The target is the archaeal large ribosomal subunit protein uL23.

Target sequence: MKRTIILEKVKATEKVVRQIETENVLVFVVDRSISKPEIKKEVENVFDVEVQKVRTHTSKNKKIAYVKLKPEFVAADVATKLGVI

Starting nanobody, numbered sequentially along the chain: QVQLVETGGGLVQPGGSLRLSCTASGFTVSRKFMNWVRQAPGKGLEWLSLINRLDDSTSYADSVKGRFTISRDNAKNTLYLQMNSLQPDDTAVYFCARPSFSRDSPDPVGAKHWGQGTQVTVSS

Modelled complex:
């Protein structure tokens, strides 16, 4: 059983930018079947960061993941490299 | 266990071209953000280019924009830097690296992993 985890970027509204900068959080859309531990592992692997906490919110067929990085890492720098801010 | 090996450097005349290769072991380049950086004699590290893992978009430093192209071949687990219109100022040791998002060791100095580098010399 193979599982591909796709992290979809979210357009940076003023609200999202504020969350990134003040809460050290990255925001992604994932398939609703993807669990919090899987999101944590994928983000840590893709960005070579350490994740402190994952929160999710499911709306219709999509899951919004709020991924807080440990303080040693800078979510704003990741967002810049992603081109979302 | 993670290893990056740069090749393809050499001596070239101004206006010439080279393609650098970076072969990875211990990880898959297509699943990571990857940088090219360089260090000219007696100078600090200079970031050159990045390829974005999520959508394969690329970005470049102004000093190389339009002359250098980053790419990768996933089947060979290899990152490339095509360098055109080379000038003497491009003389440096070139490294591929995995970028750092660390607060204490930001990119490019704090890059997660480095190769040994490959020398490019542009000489008239």
């Amino acid at each position: 059983m193979k599982r591909t985890i796709i992290l979809e970027k979210v357009k940076a509204t003023e609200k999202v930018v504020r969350q990134i900068e003040t809460e050290n959080v990255l925001v992604f859309v994932v398939d609703r079947s993807i669990s919090k531990p899987e999101i944590k592992k994928e983000v840590e692997n893709v960005f070579d960061v350490e994740v402190q906490k994952v929160r999710t919110h499911t709306s219709k067929n999509k899951k919004i993941a709020y991924v807080k990085l440990k303080p040693e890492f800078v979510a704003a720098d990741v967002a810049t490299k992603l081109g979302v801010i | 266990q993670v290893q990056l090996v740069e090749t393809g450097g050499g001596l070239v005349q101004p206006g010439g071209s080279l393609r650098l290769s970076c072969t990875a072991s211990g990880f898959t380049v297509s699943r990571k953000f990857m940088n090219w950086v360089r260090q000219a004699p007696g100078k600090g590290l200079e970031w050159l280019s990045l390829i974005n893992r999520l959508d394969d978009s690329t970005s470049y430093a102004d000093s190389v924009k339009g002359r250098f192209t980053i790419s990768r071949d996933n089947a060979k687990n290899t990152l490339y830097l095509q360098m055109n219109s080379l000038q003497p100022d491009d003389t440096a040791v070139y490294f591929c690296a995995r970028p750092s998002f660390s607060r204490d060791s930001p990119d490019p100095v704090g890059a997660k992993h480095w190769g040994q580098g490959t020398q490019v010399t542009v000489s008239s």

All structures and outcomes here are predicted, and none rests on a binding measurement.

## Design 1: D55P

What happens when D55P puts a proline into the binder's CDR2?

Prediction: The design is inferior by the score, and the starting sequence remains the incumbent. Binder D55 forms a salt bridge with target K9, whereas the proline variant cannot be placed reliably. Losing the charge, restricting the backbone, or both may be responsible.

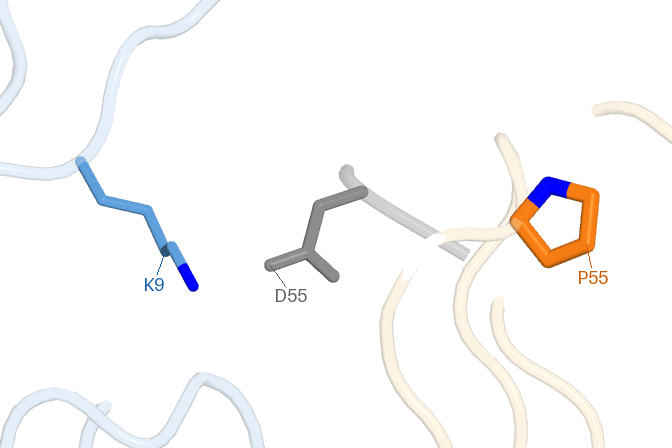
D55P near target K9, overlaid on the earlier pose, with the old side chain gray, the new one orange and target residues blue. The close-ups each come from a single predicted structure, whose polar contacts are dashed; only those that persist from model to model count as bonds in the text.

## Design 2: R53P/F101V

How does the binder fare with R53P in CDR2 and F101V in CDR3?

Prediction: The modelled interface improves greatly, making this the incumbent. Binder R53 pairs with target E42 and rests against V46; proline only grazes V46. Binder V101 gives up phenylalanine's contacts with target F47 and V49 but keeps those with D77, V78 and K81, plus the backbone hydrogen bond to V74.

Binder F33 and P99 now reach target K81, while binder K112 leaves target D48. Smaller side chains may let the loops settle better, though this comparison cannot credit either mutation alone.

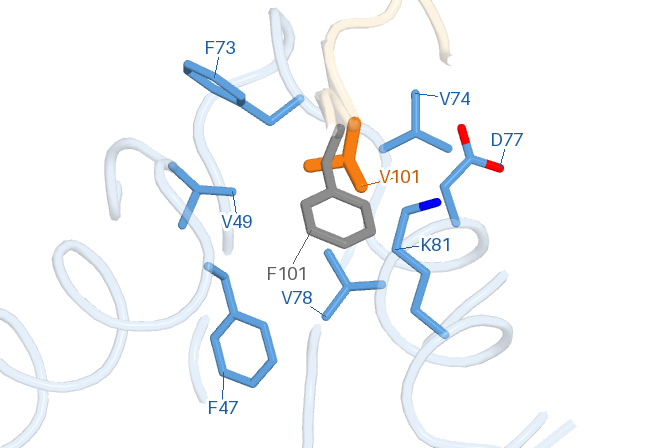
F101V among target F47, V49, V74, D77, V78 and K81.

## Design 3: R31Y/F33I

What does R31Y/F33I do in CDR1?

Prediction: The pair is predicted to be damaging and is dropped. Binder Y31 trades a salt bridge to target E42 for hydrogen bonds to R3 and E42 and broader packing. Binder I33 keeps target F47 and K81 but loses the ring's contacts with V46 and L82. Despite new CDR2 contacts, the bridge from binder D107 to target K81 also goes. The losses may outweigh the gains, but neither mutation is isolated.

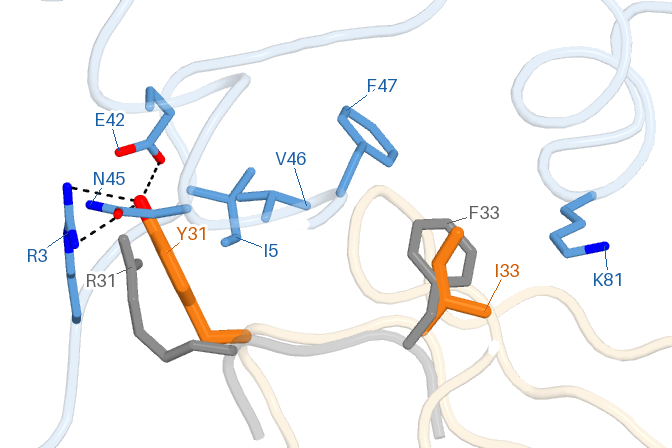
R31Y/F33I with target R3, I5, E42, N45, V46, F47 and K81.

## Design 4: R103V

What follows when R103V shortens a CDR3 side chain and removes its charge?

Prediction: The modelled interface deteriorates, so R103 stays. Valine preserves the backbone hydrogen bond to target E72 and packing on V74, but cannot donate arginine's hydrogen bond to the P71 backbone. Binder F33, L50 and P99 also move from target K81 to L82 or V84, suggesting that arginine helps position the wider interface.

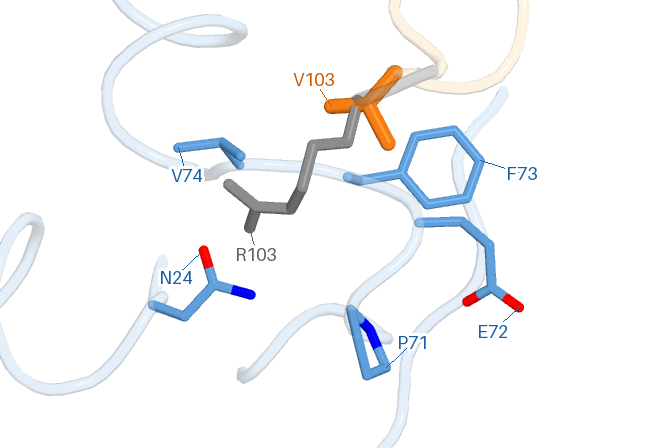
R103V beside target P71, E72, F73 and V74.

## Design 5: P99S

How does CDR3 respond to P99S?

Prediction: By the score, serine is inferior, and proline is retained. Both lie against target K81, and binder L54 even gains a contact with target F47. The contacts do not explain the result; proline's rigidity may help shape the loop.

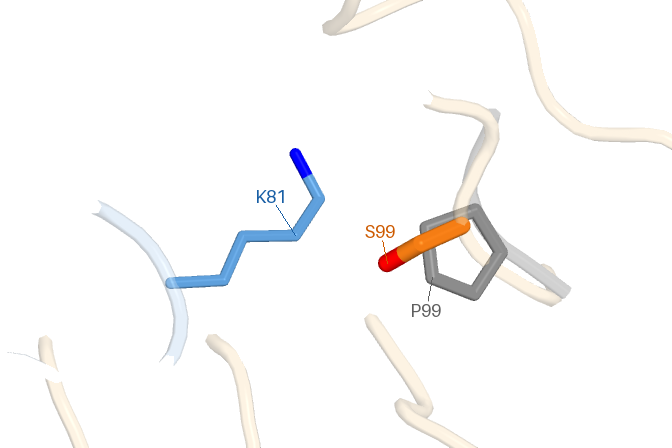
P99S next to target K81.

## Design 6: V101M/S102Y

What comes of enlarging two neighbouring binder residues with V101M/S102Y?

Prediction: The pair is predicted to be tolerated, ranking about level, and the incumbent stands. Binder M101 reaches target V49 but loses D77 and the backbone hydrogen bond to V74. Binder Y102 lies against target E72 and F73, which serine only brushes, and CDR2 adds contacts. These gains and losses plausibly cancel.

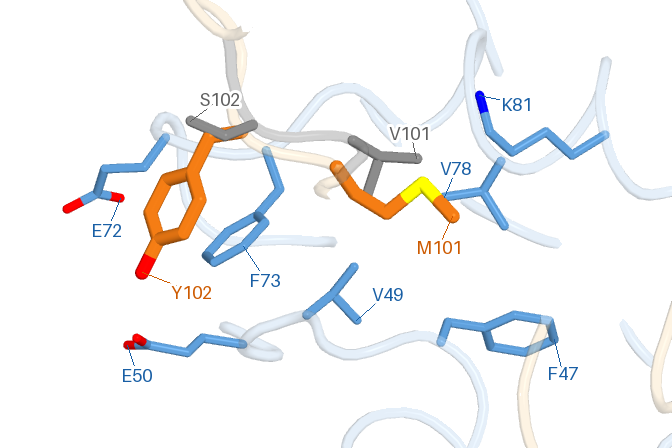
V101M/S102Y with target V49, E72, F73, V78 and K81.

## Design 7: P99Q

What if P99Q gives CDR3 a longer, polar side chain?

Prediction: The modelled interface deteriorates sharply, and the mutation is discarded. Binder P99 sits against target K81, but with glutamine no dependable binding arrangement emerges. Since serine also falls short, the cost may combine a loosened backbone with added bulk.

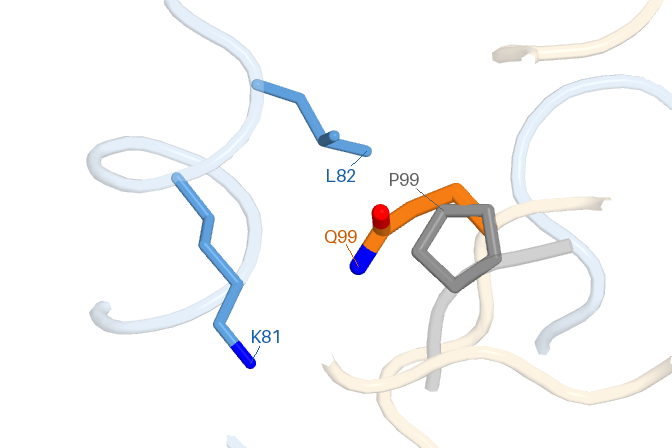
P99Q near target K81 and L82.

## Design 8: P99W/S100D

How do a large ring and an acid, P99W/S100D, affect the same loop?

Prediction: This design is far inferior by the score and is set aside. In the incumbent, binder P99 contacts target K81 and binder S100 scarcely reaches it; the variant's placement is too uncertain to assign contacts. A preference for proline at 99 fits, although S100D may contribute.

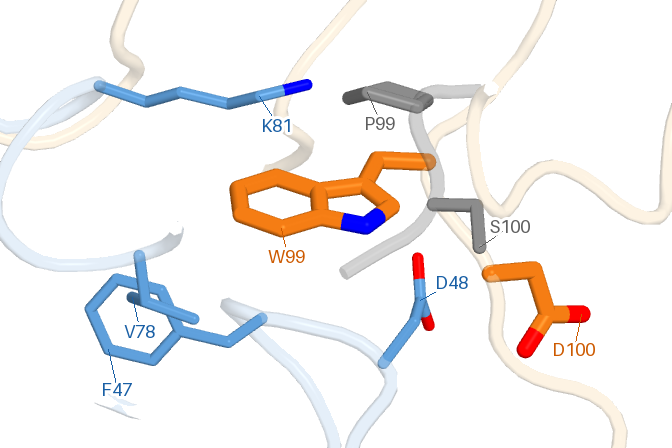
P99W/S100D with target F47, D48, V78 and K81.

## Design 9: L50D

What is the effect of L50D, which places an acid near target K81?

Prediction: It is predicted to be severely damaging, so leucine remains. Binder L50 rests against that lysine, while the aspartate variant has no trustworthy pose. Lysine carries a long hydrocarbon stem beneath its charge, which may favor a nonpolar neighbour over a short acid that is costly to remove from water.

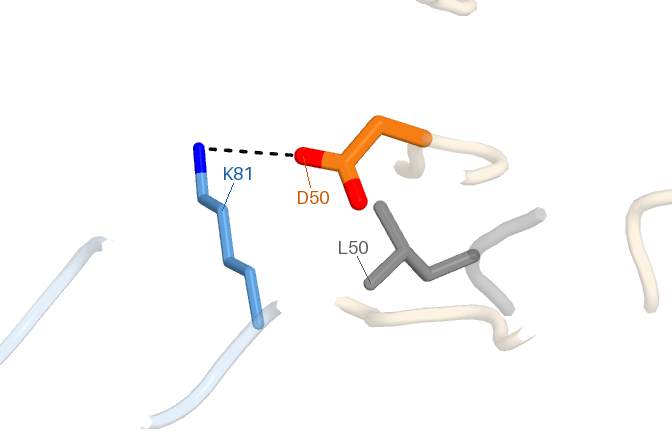
L50D beside target K81.

## Design 10: K32Y

What happens when K32Y exchanges a CDR1 charge for an aromatic ring?

Prediction: The score places this design far below the incumbent, which is kept. Binder K32 hydrogen-bonds to the backbone of target N45 and forms a salt bridge with D48. Tyrosine cannot supply that charge pairing, which may be why the variant cannot be positioned with confidence.

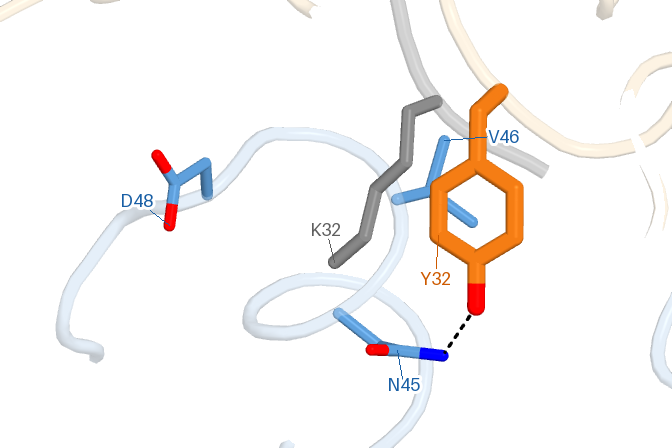
K32Y near target N45, V46 and D48.

## Design 11: L50N/R103K

How does L50N/R103K fare, with the binder's net charge unchanged?

Prediction: The modelled interface deteriorates, and neither mutation is kept. Binder N50 loses target K81 and finds no lasting partner. Binder K103 holds target E72 and V74 but lacks the hydrogen bond to P71. Binder F33 and P99 also leave target K81, and binder V101 loses its backbone bond to target V74. Either mutation could be responsible.

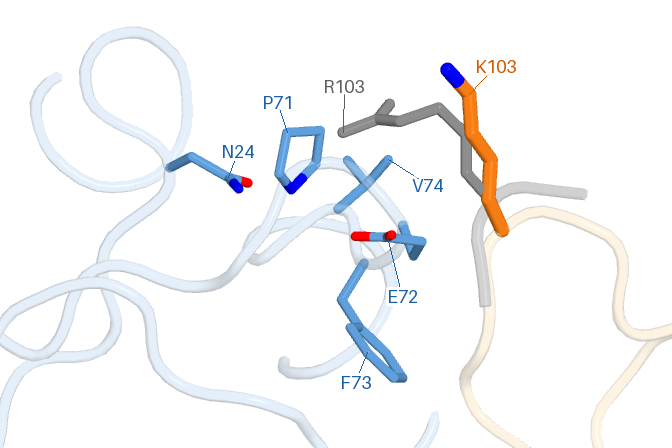
R103K with target P71, E72, F73 and V74.

## Design 12: D107S

What results when D107S removes an acid from CDR3?

Prediction: The mutation is predicted to be advantageous and joins the incumbent. Binder D107 forms a salt bridge with target K81, whereas serine only skims D77 and K81. Meanwhile, binder P53, L54 and K112 gain packing on target V46, F47 and D48, respectively. The bridge may have been worth less than it appears, perhaps because it held an acid near target D77.

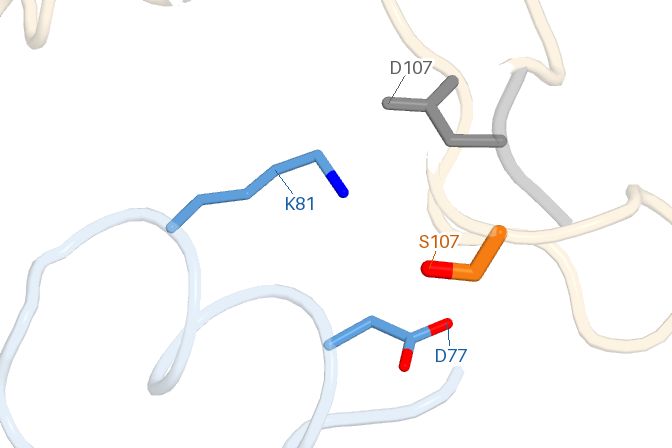
D107S near target D77 and K81, with the old binder overlaid on the new pose.

## Design 13: K112N

What does K112N, a neutral amide in place of a CDR3 lysine, change?

Prediction: The design is superior by the score and becomes the incumbent. Binder K112 packs and forms a salt bridge with target D48, which asparagine hardly contacts. No new contact explains the gain. Binder K32 and R98 already pair with that acid, so another positive charge may crowd them.

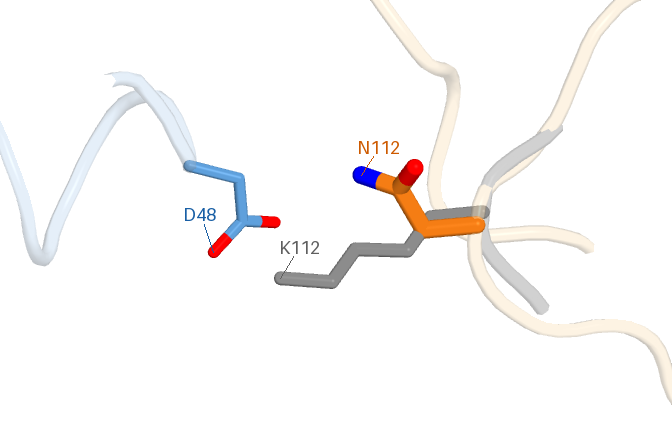
K112N beside target D48.

## Design 14: V101F/N112K

What happens if V101F/N112K restores two starting residues?

Prediction: The modelled interface deteriorates greatly, and the incumbent holds. Binder F101 regains target F47 and V49, and binder K112 again bridges to target D48. However, binder P53, L54 and P99 lose their packing on target V46, F47 and K81, respectively. N112K alone would simply undo the previous gain, so the larger drop suggests that phenylalanine adds a cost, perhaps by holding neighbouring residues away.

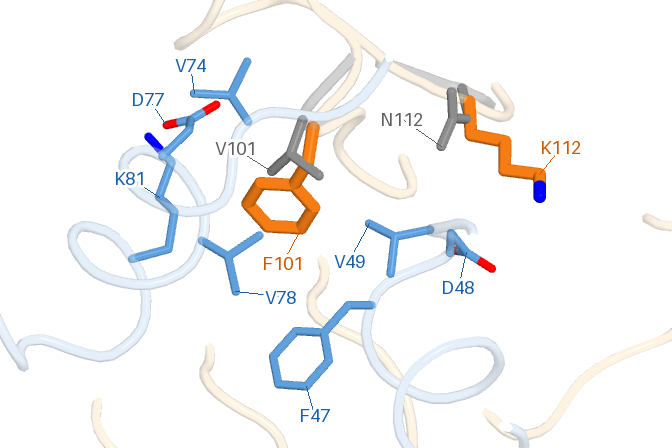
V101F/N112K among target F47, D48, V49, V74, D77, V78 and K81.

## Design 15: K32Y/S107N

How does the binder respond to K32Y combined with S107N?

Prediction: The combination is predicted to be strongly damaging and is not carried forward. It replaces binder K32, the partner of target N45 and D48, and binder S107, which has little contact with the target. No reliable pose results. K32Y alone was similarly harmful, making it the likelier cause.

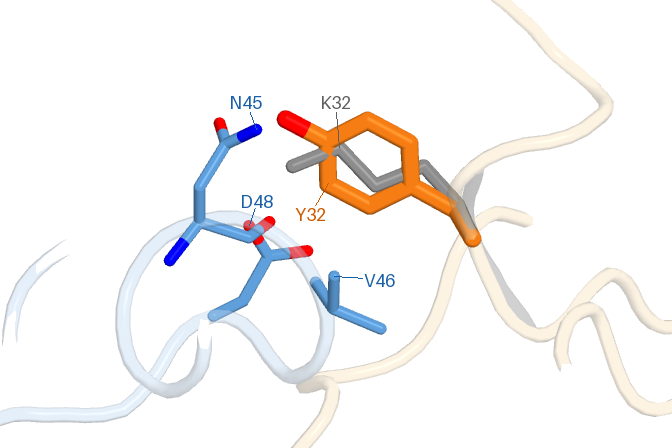
K32Y overlaid on the earlier pose, with target N45, V46 and D48.

## Design 16: L50D

What does L50D do now that the binder carries S107 and N112?

Prediction: It is again far inferior by the score, and leucine stays. This time a pose is available, with binder D50 barely reaching target K81. Binder P53 and L54 lose target V46 and F47, although binder K32 and S102 gain packing. Both aspartate designs point to a need for nonpolar bulk here.

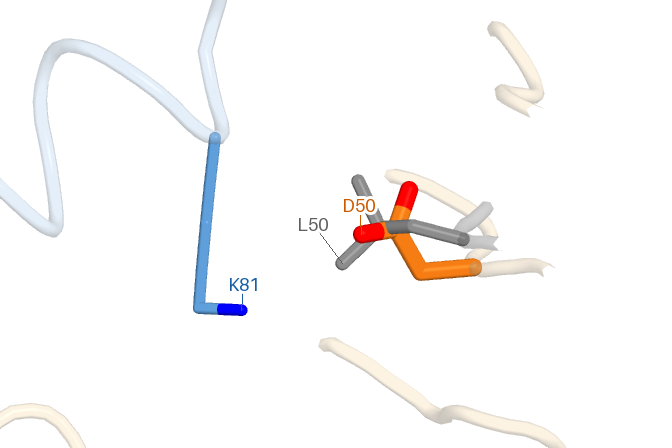
L50D and target K81.

## What the target favors

The best design overall is design 13, which carries R53P/F101V/D107S/K112N. It is far superior to the start by the score, and its interface is modelled with confidence.

Final sequence: QVQLVETGGGLVQPGGSLRLSCTASGFTVSRKFMNWVRQAPGKGLEWLSLINPLDDSTSYADSVKGRFTISRDNAKNTLYLQMNSLQPDDTAVYFCARPSVSRDSPSPVGANHWGQGTQVTVSS

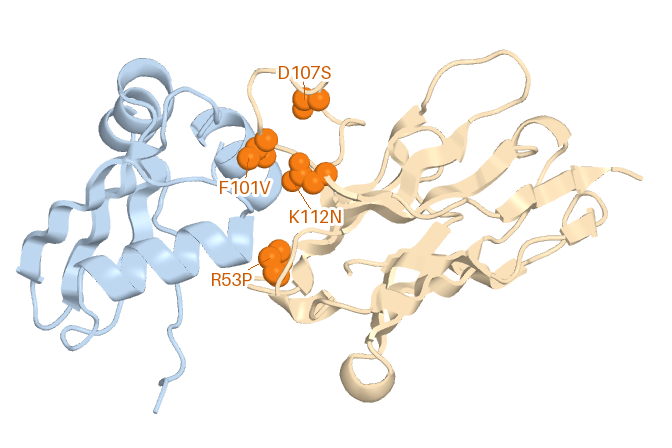
The final complex, with the target pale blue, the binder pale orange and side chains that differ from the start as orange spheres.

The predictions favor a nonpolar centre, with binder F33, L50, P53, L54 and P99 covering target L7, V46, F47, K81 and L82. Leucine at 50 and proline at 99 outrank every design that replaces them. At binder position 101, compact valine appears preferable to phenylalanine, while methionine is tolerated alongside Y102.

Around this centre, the favored binder has positive R31 facing target E42, positive K32 and R98 facing target D48, and acidic D55 facing target K9. Binder N52, V101 and R103 hydrogen-bond to the target backbone. N52 and R98 are never varied, so their roles rest on modelled contacts alone.

The predictions argue against an acid at binder position 50, tyrosine at 32, proline at 55, and replacing P99 or R103. They also prefer small, neutral polar residues at 107 and 112, even though each costs a salt bridge: an extra charge pair does not necessarily improve the predicted interface.